Student: The target is an antibiotic biosynthesis monooxygenase from Alphaproteobacteria, or possibly one domain of it, and the binder is a nanobody.

Target: MLILAGTVRLPPENLPAARLVIARMVAASRAEPGCIAYSFAEDLEEPGLLRIFEVFRDREAQQAHAASQHMKDWRATWEDLGIGDKQITHYEVLATAES

Starting design: EVQLLESGGGEVQPGGSLRLSCAASGFTVSDGITSWYRQAPGKQREWVSTILRDGLTLYAESVKGRFTISRDNAKNTLYLQMSSLRAEDTAVYYCARFVRVGPTDSPSNYTIVWGQGTLVTVKP

Backbone model:
């Protein structure tokens, strides 16, 4: 199980348009067979800070996601929406521990 | 130099139609995202509509089904066709473009260029 978590930033003026673009991309990502969870959230304290949480079954599923048409379309909007300051970490989860 | 010149505002009766134009210079409209915003008296400026680089159109819920954004690449012009106008649509309408002013690694390296605005008045 692979987790991708982190942040991106954009100018707050672009949030209304970005929400619709992100909603389309998130819906398509959640429909992928190997996608377990997929979320973008606005930070309550910092306008224009988006927190990202993605869970994939394995690395092959994450690679299929990264190569998808909806992700190509999403990345093409970054320059125009002013999206930057990307900080994403990949976590490989080998087992879930329960007490 | 990036410039945006709005036109087409005026008075209209409820249920009427207007077409706004935004003539762009210093950039190609189809090479990015260009948007319409509006500001009603006593309110904050609000987003109305955007056309994406690939031609996909996005609308605020309050105008969806009544307004149509389009562009004419030969004239380098953005349009907003407004129909079924209501009193609540009375506002100054602005077109806007985000412009890079530095490296692409931070949102602080972008600024927004506004036109001067065009007034739309829907009579009560």
């Amino acid at each position: 199980m692979l987790i991708l978590a982190g942040t991106v930033r954009l100018p707050p003026e672009n949030l209304p348009a970005a929400r619709l673009v992100i909603a389309r991309m998130v819906a398509a990502s959640r429909a992928e067979p190997g996608c377990i969870a997929y979320s973008f959230a606005e930070d309550l304290e910092e306008p224009g800070l988006l927190r990202i949480f993605e869970v994939f079954r394995d690395r092959e599923a994450q690679q299929a996601h990264a190569a998808s048409q909806h992700m190509k379309d999403w990345r093409a909007t970054w320059e125009d929406l002013g999206i930057g300051d990307k900080q994403i970490t990949h976590y490989e989860v080998l087992a879930t521990a329960e007490s | 130099e990036v410039q945006l010149l709005e036109s087409g505002g005026g008075e209209v009766q409820p249920g009427g139609s207007l077409r706004l134009s935004c003539a762009a210079s210093g950039f190609t409209v189809s090479d990015g995202i260009t948007s319409w915003y509006r500001q009603a008296p006593g309110k904050q400026r609000e987003w109305v509509s955007t056309i994406l680089r690939d031609g996909l159109t996005l609308y605020a819920e309050s105008v969806k089904g009544r307004f149509t954004i389009s562009r004419d690449n030969a004239k380098n012009t953005l349009y907003l066709q407004m129909s079924s106008l209501r009193a609540e649509d009375t506002a100054v309408y602005y077109c806007a473009r985000f412009v890079r002013v530095g490296p692409t690694d931070s949102p602080s390296n972008y600024t927004i260029v506004w036109g001067q605005g065009t007034l739309v008045t829907v009579k009560p």

How does the nanobody sit?

Tutor: Every structure and outcome here is computed, not measured. Numbering runs sequentially along each chain, without an antibody scheme.

The binder's framework meets a target helix: Tyr37 hydrogen-bonds to the backbone of target Glu13, and Trp47 covers target Pro16, Ala17 and Leu20. In CDR2, Leu52, Leu56 and Leu58 continue along it, while Arg53 forms a salt bridge with target Asp80 on another helix, beside CDR1's Ile33. CDR3 spans the target from Arg9 to Asn14 and from Glu79 to Asp85.

Student: What happens with Leu52Ile in CDR2 and Ser106Val in CDR3?

Tutor: Predicted binding is reduced, so the start remains the working design. Leu52 rests against target Val21, and Ser106 grazes target Asp85. The mutant cannot be placed reliably, so its contacts offer no explanation.

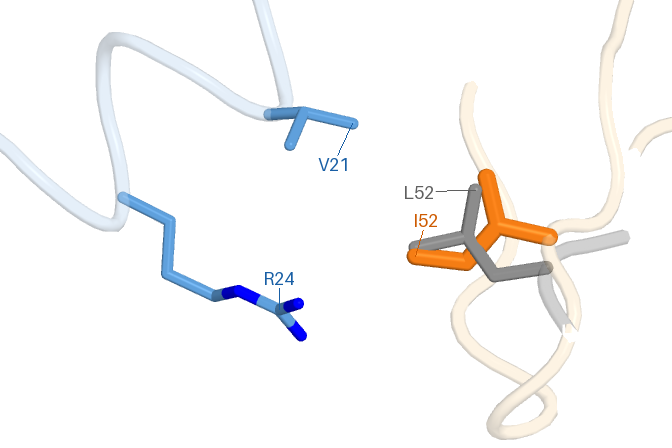
Leu52Ile is shown near target Val21 and Arg24, with the old side chain gray, the new one orange and target residues blue. Throughout, dashed lines are the polar contacts of just the one model drawn; only those that persist from model to model count as bonds in the text.

Student: And Ile33Gln, in CDR1?

Tutor: It outperforms the start in silico and becomes the working design. Isoleucine simply leans on target Asp80 and Leu81. Glutamine stays against Asp80, adding a backbone hydrogen bond there and a hydrogen bond to target Asn14. An amide probably suits this polar spot better than a hydrocarbon.

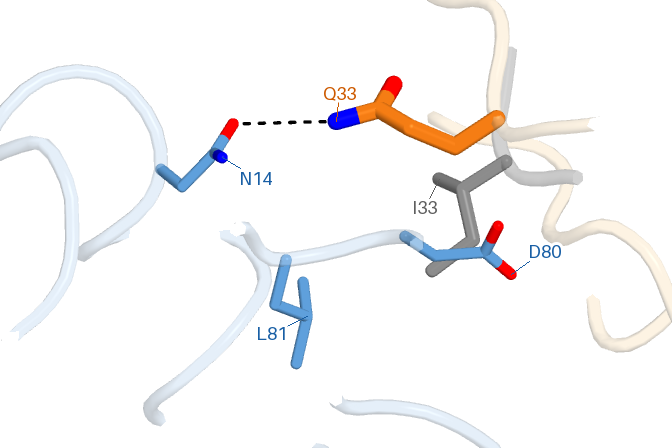
Ile33Gln is shown with target Asn14, Asp80 and Leu81.

Student: What about Gln33Tyr with Pro107Asn in CDR3?

Tutor: The pair is predicted to be strongly deleterious. Tyr33 still bonds to target Asn14 but loses the backbone bond to target Asp80. Pro107 lies across target Arg9, Leu10, Pro11, Gly84 and Asp85, whereas asparagine retains only Arg9 and Leu10. Either loss could matter.

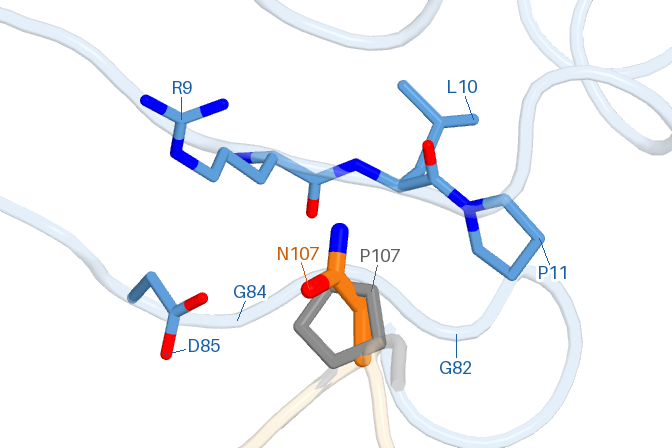
Pro107Asn is shown with target Arg9 to Pro11, Gly84 and Asp85.

Student: Thr50Gln in CDR2 with Ile112Leu in CDR3?

Tutor: This mutant underperforms in silico. Position 50 skims target Ala17 either way, with glutamine also brushing target Leu81, and position 112 stays against target Glu13. The contacts don't explain the drop.

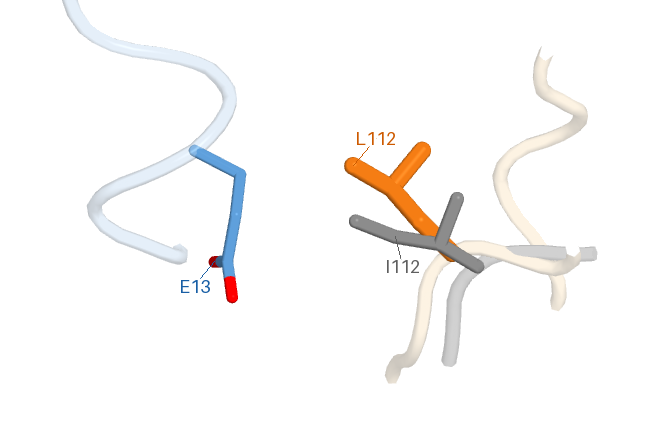
Ile112Leu is shown beside target Glu13.

Student: How does Tyr110Arg in CDR3 fare?

Tutor: Predicted binding is essentially unchanged, and Tyr110 stays. Both residues hydrogen-bond to the backbone of target Glu79 and touch target Gly82. Arginine adds a salt bridge to Glu79, while binder Pro107 loses target Pro11. An extra charge pair need not bring a net gain.

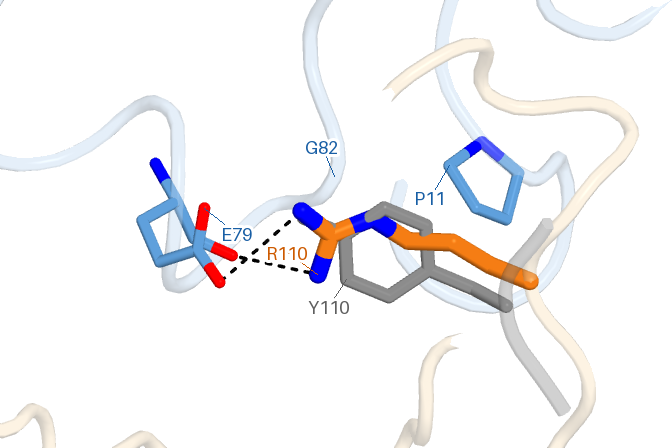
Tyr110Arg is shown with target Pro11, Glu79 and Gly82.

Student: Gly32Asn in CDR1 together with Leu58Ile?

Tutor: Predicted binding is sharply reduced, and no dependable complex emerges. Gly32 lies at the edge of target Asp80, while Leu58 covers target Ala17, Leu20 and Val21. Replacing glycine may strain the loop, or isoleucine's branching may fit that hydrophobic patch poorly.

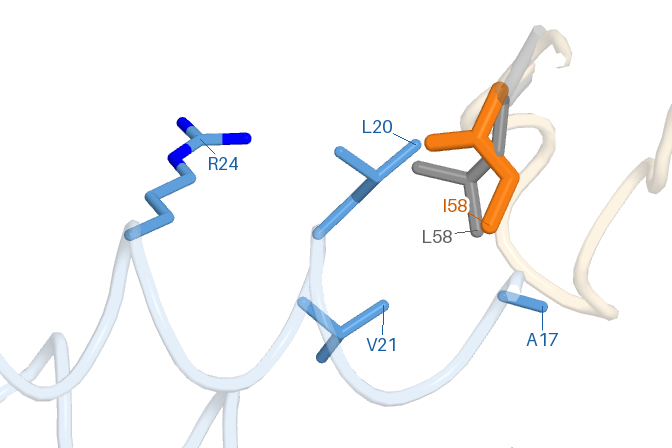
Leu58Ile is shown with target Ala17, Leu20, Val21 and Arg24.

Student: What of Arg100Tyr and Pro107Ala, both in CDR3?

Tutor: Predicted binding is improved, and both swaps enter the working design. Arg100, salt-bridged to target Glu79 at the start, only grazes it by now. Tyrosine hydrogen-bonds to target Asn14 and the backbones of target Asp80 and Gly82. Ala107 keeps target Arg9, Leu10 and Gly84 but gives up Pro11 and Asp85. Tyrosine's bonds are a plausible cause, though neither swap is isolated.

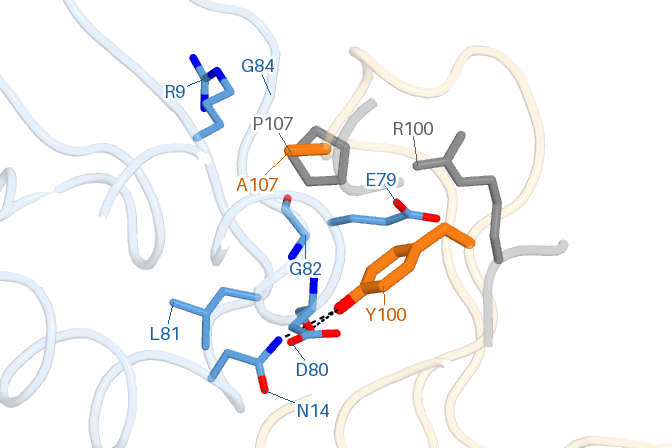
Pro107Ala and Arg100Tyr are shown with target Arg9, Asn14, Glu79 to Gly82, and Gly84.

Student: And Leu56Asn alone?

Tutor: It underperforms badly in silico, leaving the binder's placement uncertain. Leu56 only brushes target Arg24, so direct contact hardly explains this. Leucine may instead support the shape of CDR2.

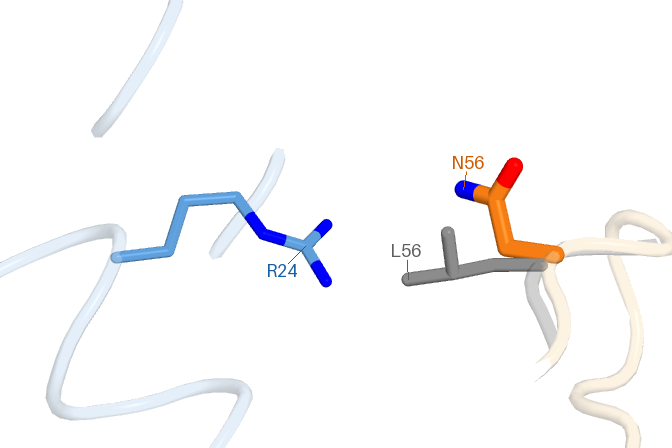
Leu56Asn is shown beside target Arg24.

Student: Phe98Leu with Ala107Val, in CDR3?

Tutor: That is predicted to be deleterious. Phe98 lies against target Pro11, Glu13 and Asn14, whereas leucine makes only glancing contacts, and binder Tyr100 loses its bonds to target Asn14 and Asp80. Val107 gains target Pro11 and a backbone bond to target Asp85, apparently without compensating.

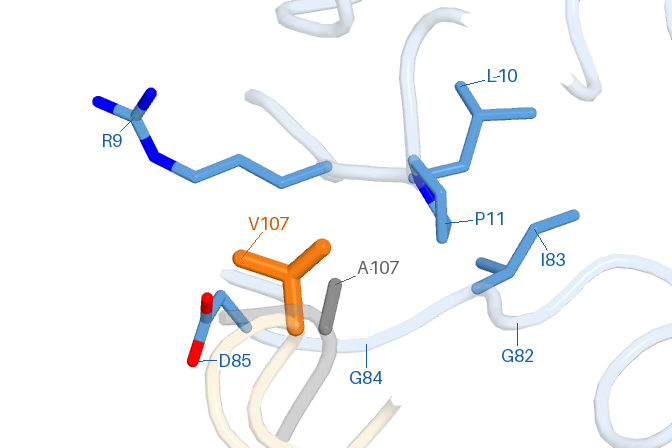
Ala107Val is shown with target Arg9 to Pro11 and Gly82 to Asp85.

Student: Suppose Phe98Leu comes with Leu56Lys instead?

Tutor: Predicted binding is greatly reduced, with no trustworthy arrangement to inspect. The ring against target Pro11 is gone, and lysine would put a positive charge near target Arg24. Repulsion is possible, but uncharged asparagine also fares poorly at 56, so losing leucine may matter more.

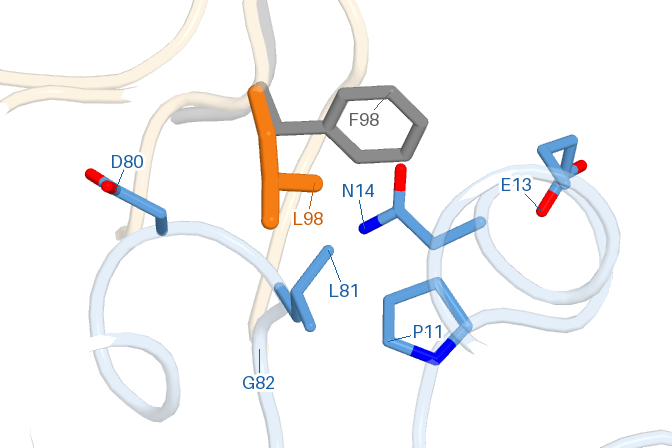
Phe98Leu, laid onto the earlier design's pose, is shown with target Pro11, Glu13, Asn14 and Asp80 to Gly82.

Student: What about Leu56Tyr with Phe98Tyr?

Tutor: These are predicted to be highly deleterious, and the binder again has no reliable placement. The swaps add bulk near target Arg24 and a hydroxyl near target Asn14. Their effects can't be separated, although replacing Leu56 is a recurring suspect.

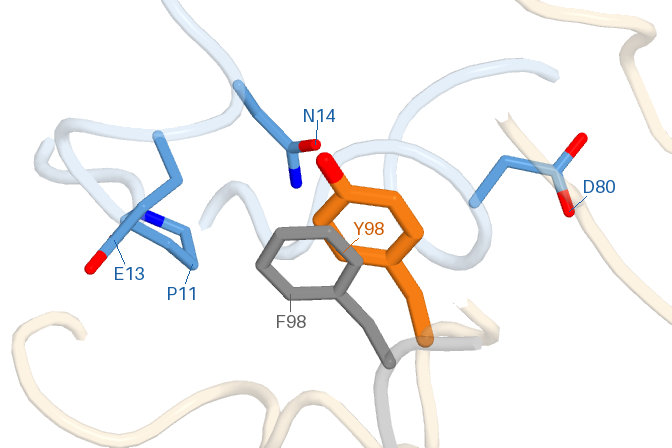
Phe98Tyr, laid onto the earlier design's pose, is shown with target Pro11, Glu13, Asn14 and Asp80.

Student: And Phe98Val by itself?

Tutor: It underperforms by a wide margin in silico. Valine loses target Pro11 and Glu13 and only skims Asn14, while binder Gln33 and Tyr100 both lose their bonds to that asparagine. A short, branched side chain probably fills too little space to support its neighbours.

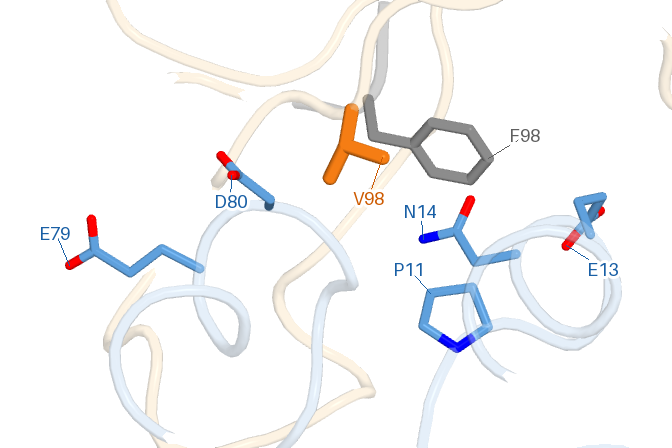
Phe98Val is shown with target Pro11, Glu13, Asn14, Glu79 and Asp80.

Student: How about Phe98Met with Ile112Phe?

Tutor: The pair is predicted to be beneficial and joins the working design. Met98 settles against target Leu81 and Gly82, leaving the old ring's site. Phe112 keeps isoleucine's contact with target Glu13 and adds Pro11, so it may take over part of that ring's job. Binder Tyr100 trades its bonds to target Asn14 and Asp80 for the backbone of target Glu79, and binder Gln33 loses its backbone bond. Neither swap can be credited alone.

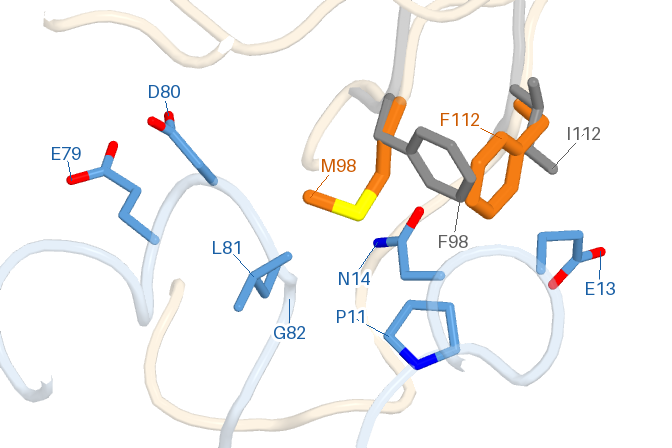
Phe98Met and Ile112Phe are shown with target Pro11, Glu13, Asn14 and Glu79 to Gly82.

Student: What does Arg53Asn do?

Tutor: Predicted binding is reduced. Arg53 now forms salt bridges with target Glu79 and Asp80, and asparagine keeps only the backbone bond to Asp80. This acidic patch seems to favor a long, positive side chain.

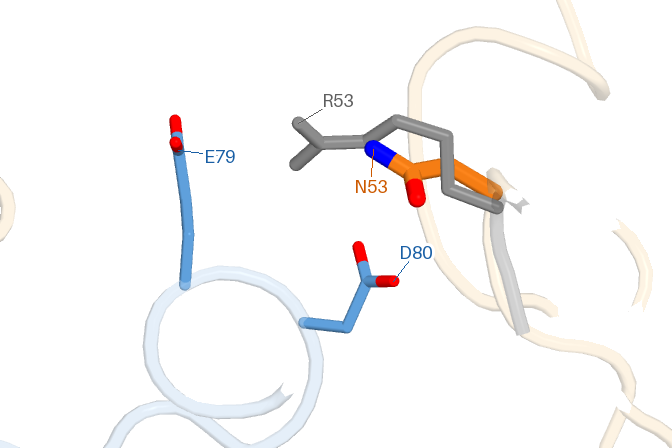
Arg53Asn is shown with target Glu79 and Asp80.

Student: Met98Leu with Tyr100Arg?

Tutor: The mutant is predicted to be neutral and isn't carried forward. Leu98 keeps target Leu81 but loses Gly82. Arg100 replaces tyrosine's hydrogen bond to target Glu79 with a salt bridge, perhaps an even trade.

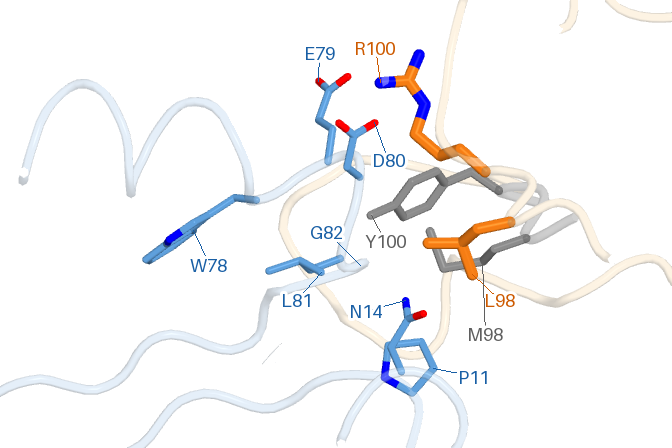
Met98Leu and Tyr100Arg are shown with target Pro11, Asn14 and Trp78 to Gly82.

Student: And Tyr100Arg with Gln33Leu?

Tutor: This combination underperforms in silico. Leu33 touches target Asp80 and Leu81, like the original isoleucine, but cannot make glutamine's bond to target Asn14. Arg100 finds no lasting partner here. That fits a preference for glutamine at 33, though both swaps may contribute.

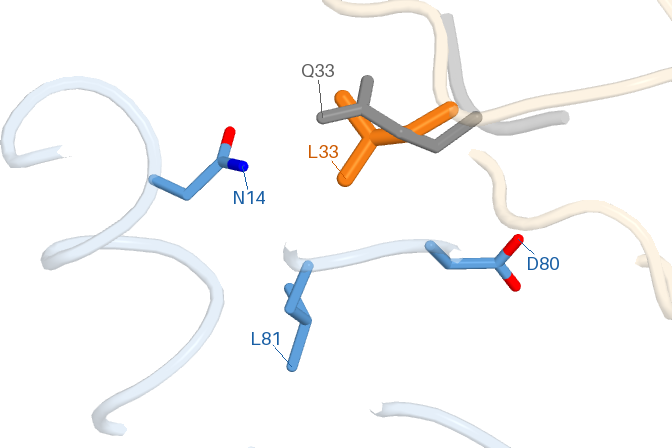
Gln33Leu is shown with target Asn14, Asp80 and Leu81.

Student: Leu52Lys with Arg53Lys?

Tutor: Predicted binding is severely reduced, and the model settles on no clear complex. Leu52 now rests on target Asp80, beside Arg53's salt bridges. Lysines offer that acidic patch more positive charge, so shape or arginine's broad hydrogen-bonding group probably matters too.

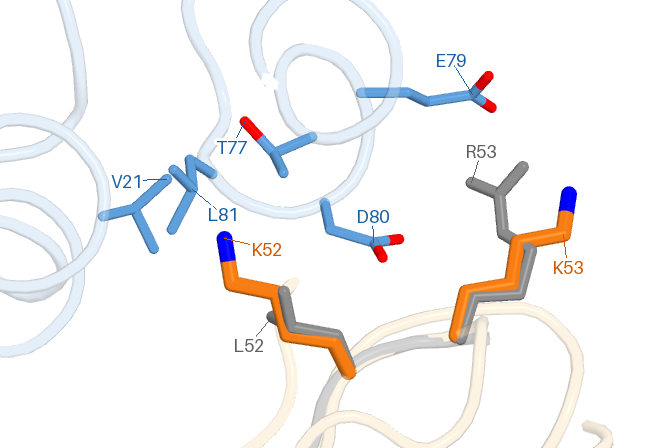
Arg53Lys and Leu52Lys, laid onto the earlier design's pose, are shown with target Val21, Thr77 and Glu79 to Leu81.

Student: What about Met98His and Ala107His?

Tutor: They roughly match the working design in silico, so it stands. His98 keeps methionine's contacts and adds hydrogen bonds to target Asn14 and the Glu79 backbone. His107 adds a bond to target Asp85 but loses Gly84. The cost of taking polar groups out of water may offset those bonds.

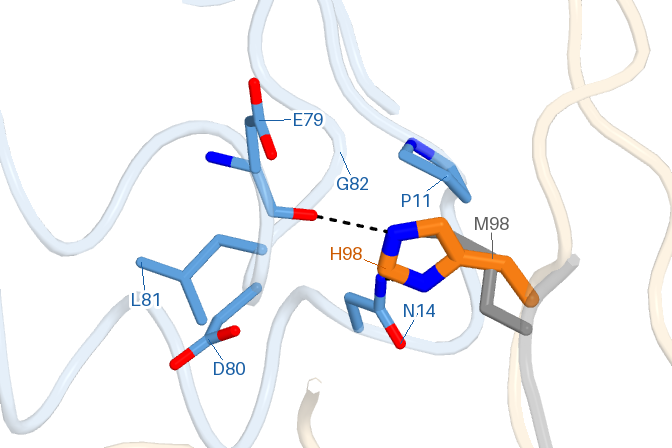
Met98His is shown with target Pro11, Asn14 and Glu79 to Gly82.

Student: And Tyr110Trp?

Tutor: Predicted binding is about unchanged, and tyrosine is kept. Tyr110 now sits against target Pro11. The larger ring also reaches target Pro12, while binder Ala107 loses target Gly84. This position appears tolerant.

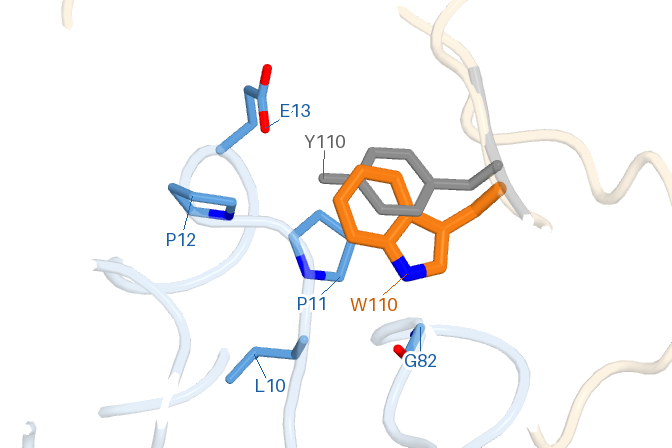
Tyr110Trp is shown with target Leu10 to Glu13 and Gly82.

Student: Which design comes out best?

Tutor: The one carrying Ile33Gln, Phe98Met, Arg100Tyr, Pro107Ala and Ile112Phe. It far outperforms the start in silico, and its interface is predicted with confidence.

Final design: EVQLLESGGGEVQPGGSLRLSCAASGFTVSDGQTSWYRQAPGKQREWVSTILRDGLTLYAESVKGRFTISRDNAKNTLYLQMSSLRAEDTAVYYCARMVYVGPTDSASNYTFVWGQGTLVTVKP

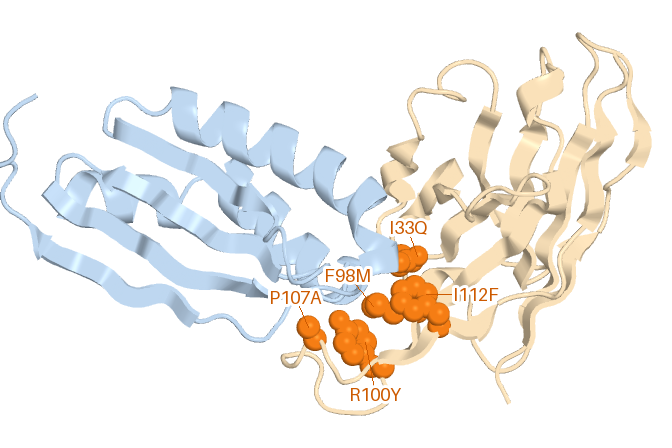
The final complex is shown with the target pale blue, the binder pale orange and side chains that differ from the start as orange spheres.

Student: So what does this target want from a binder?

Tutor: The predictions favor hydrophobic cover for target Pro16, Ala17, Leu20 and Val21, supplied by binder Trp47 and Leu58, with Tyr37 bonding nearby, although Trp47 and Tyr37 are never varied. Around target Asn14, Glu79 and Asp80, they favor a hydrogen-bonding amide at binder position 33 and arginine at 53, with Leu52 alongside.

In CDR3, they favor Met98 against target Leu81 and Gly82, paired with aromatic Phe112 over target Pro11 and Glu13. Binder Tyr100 engages target Glu79, and binder residues 105 to 107 hydrogen-bond to target Asp85. Position 110 accepts other large side chains, and 98, 100 and 107 tolerate some paired swaps.

They disfavor replacing Leu56, putting valine at 98, trading Arg53 for asparagine, or placing lysines at both 52 and 53. Extra charges or hydrogen bonds do not by themselves ensure better predicted binding.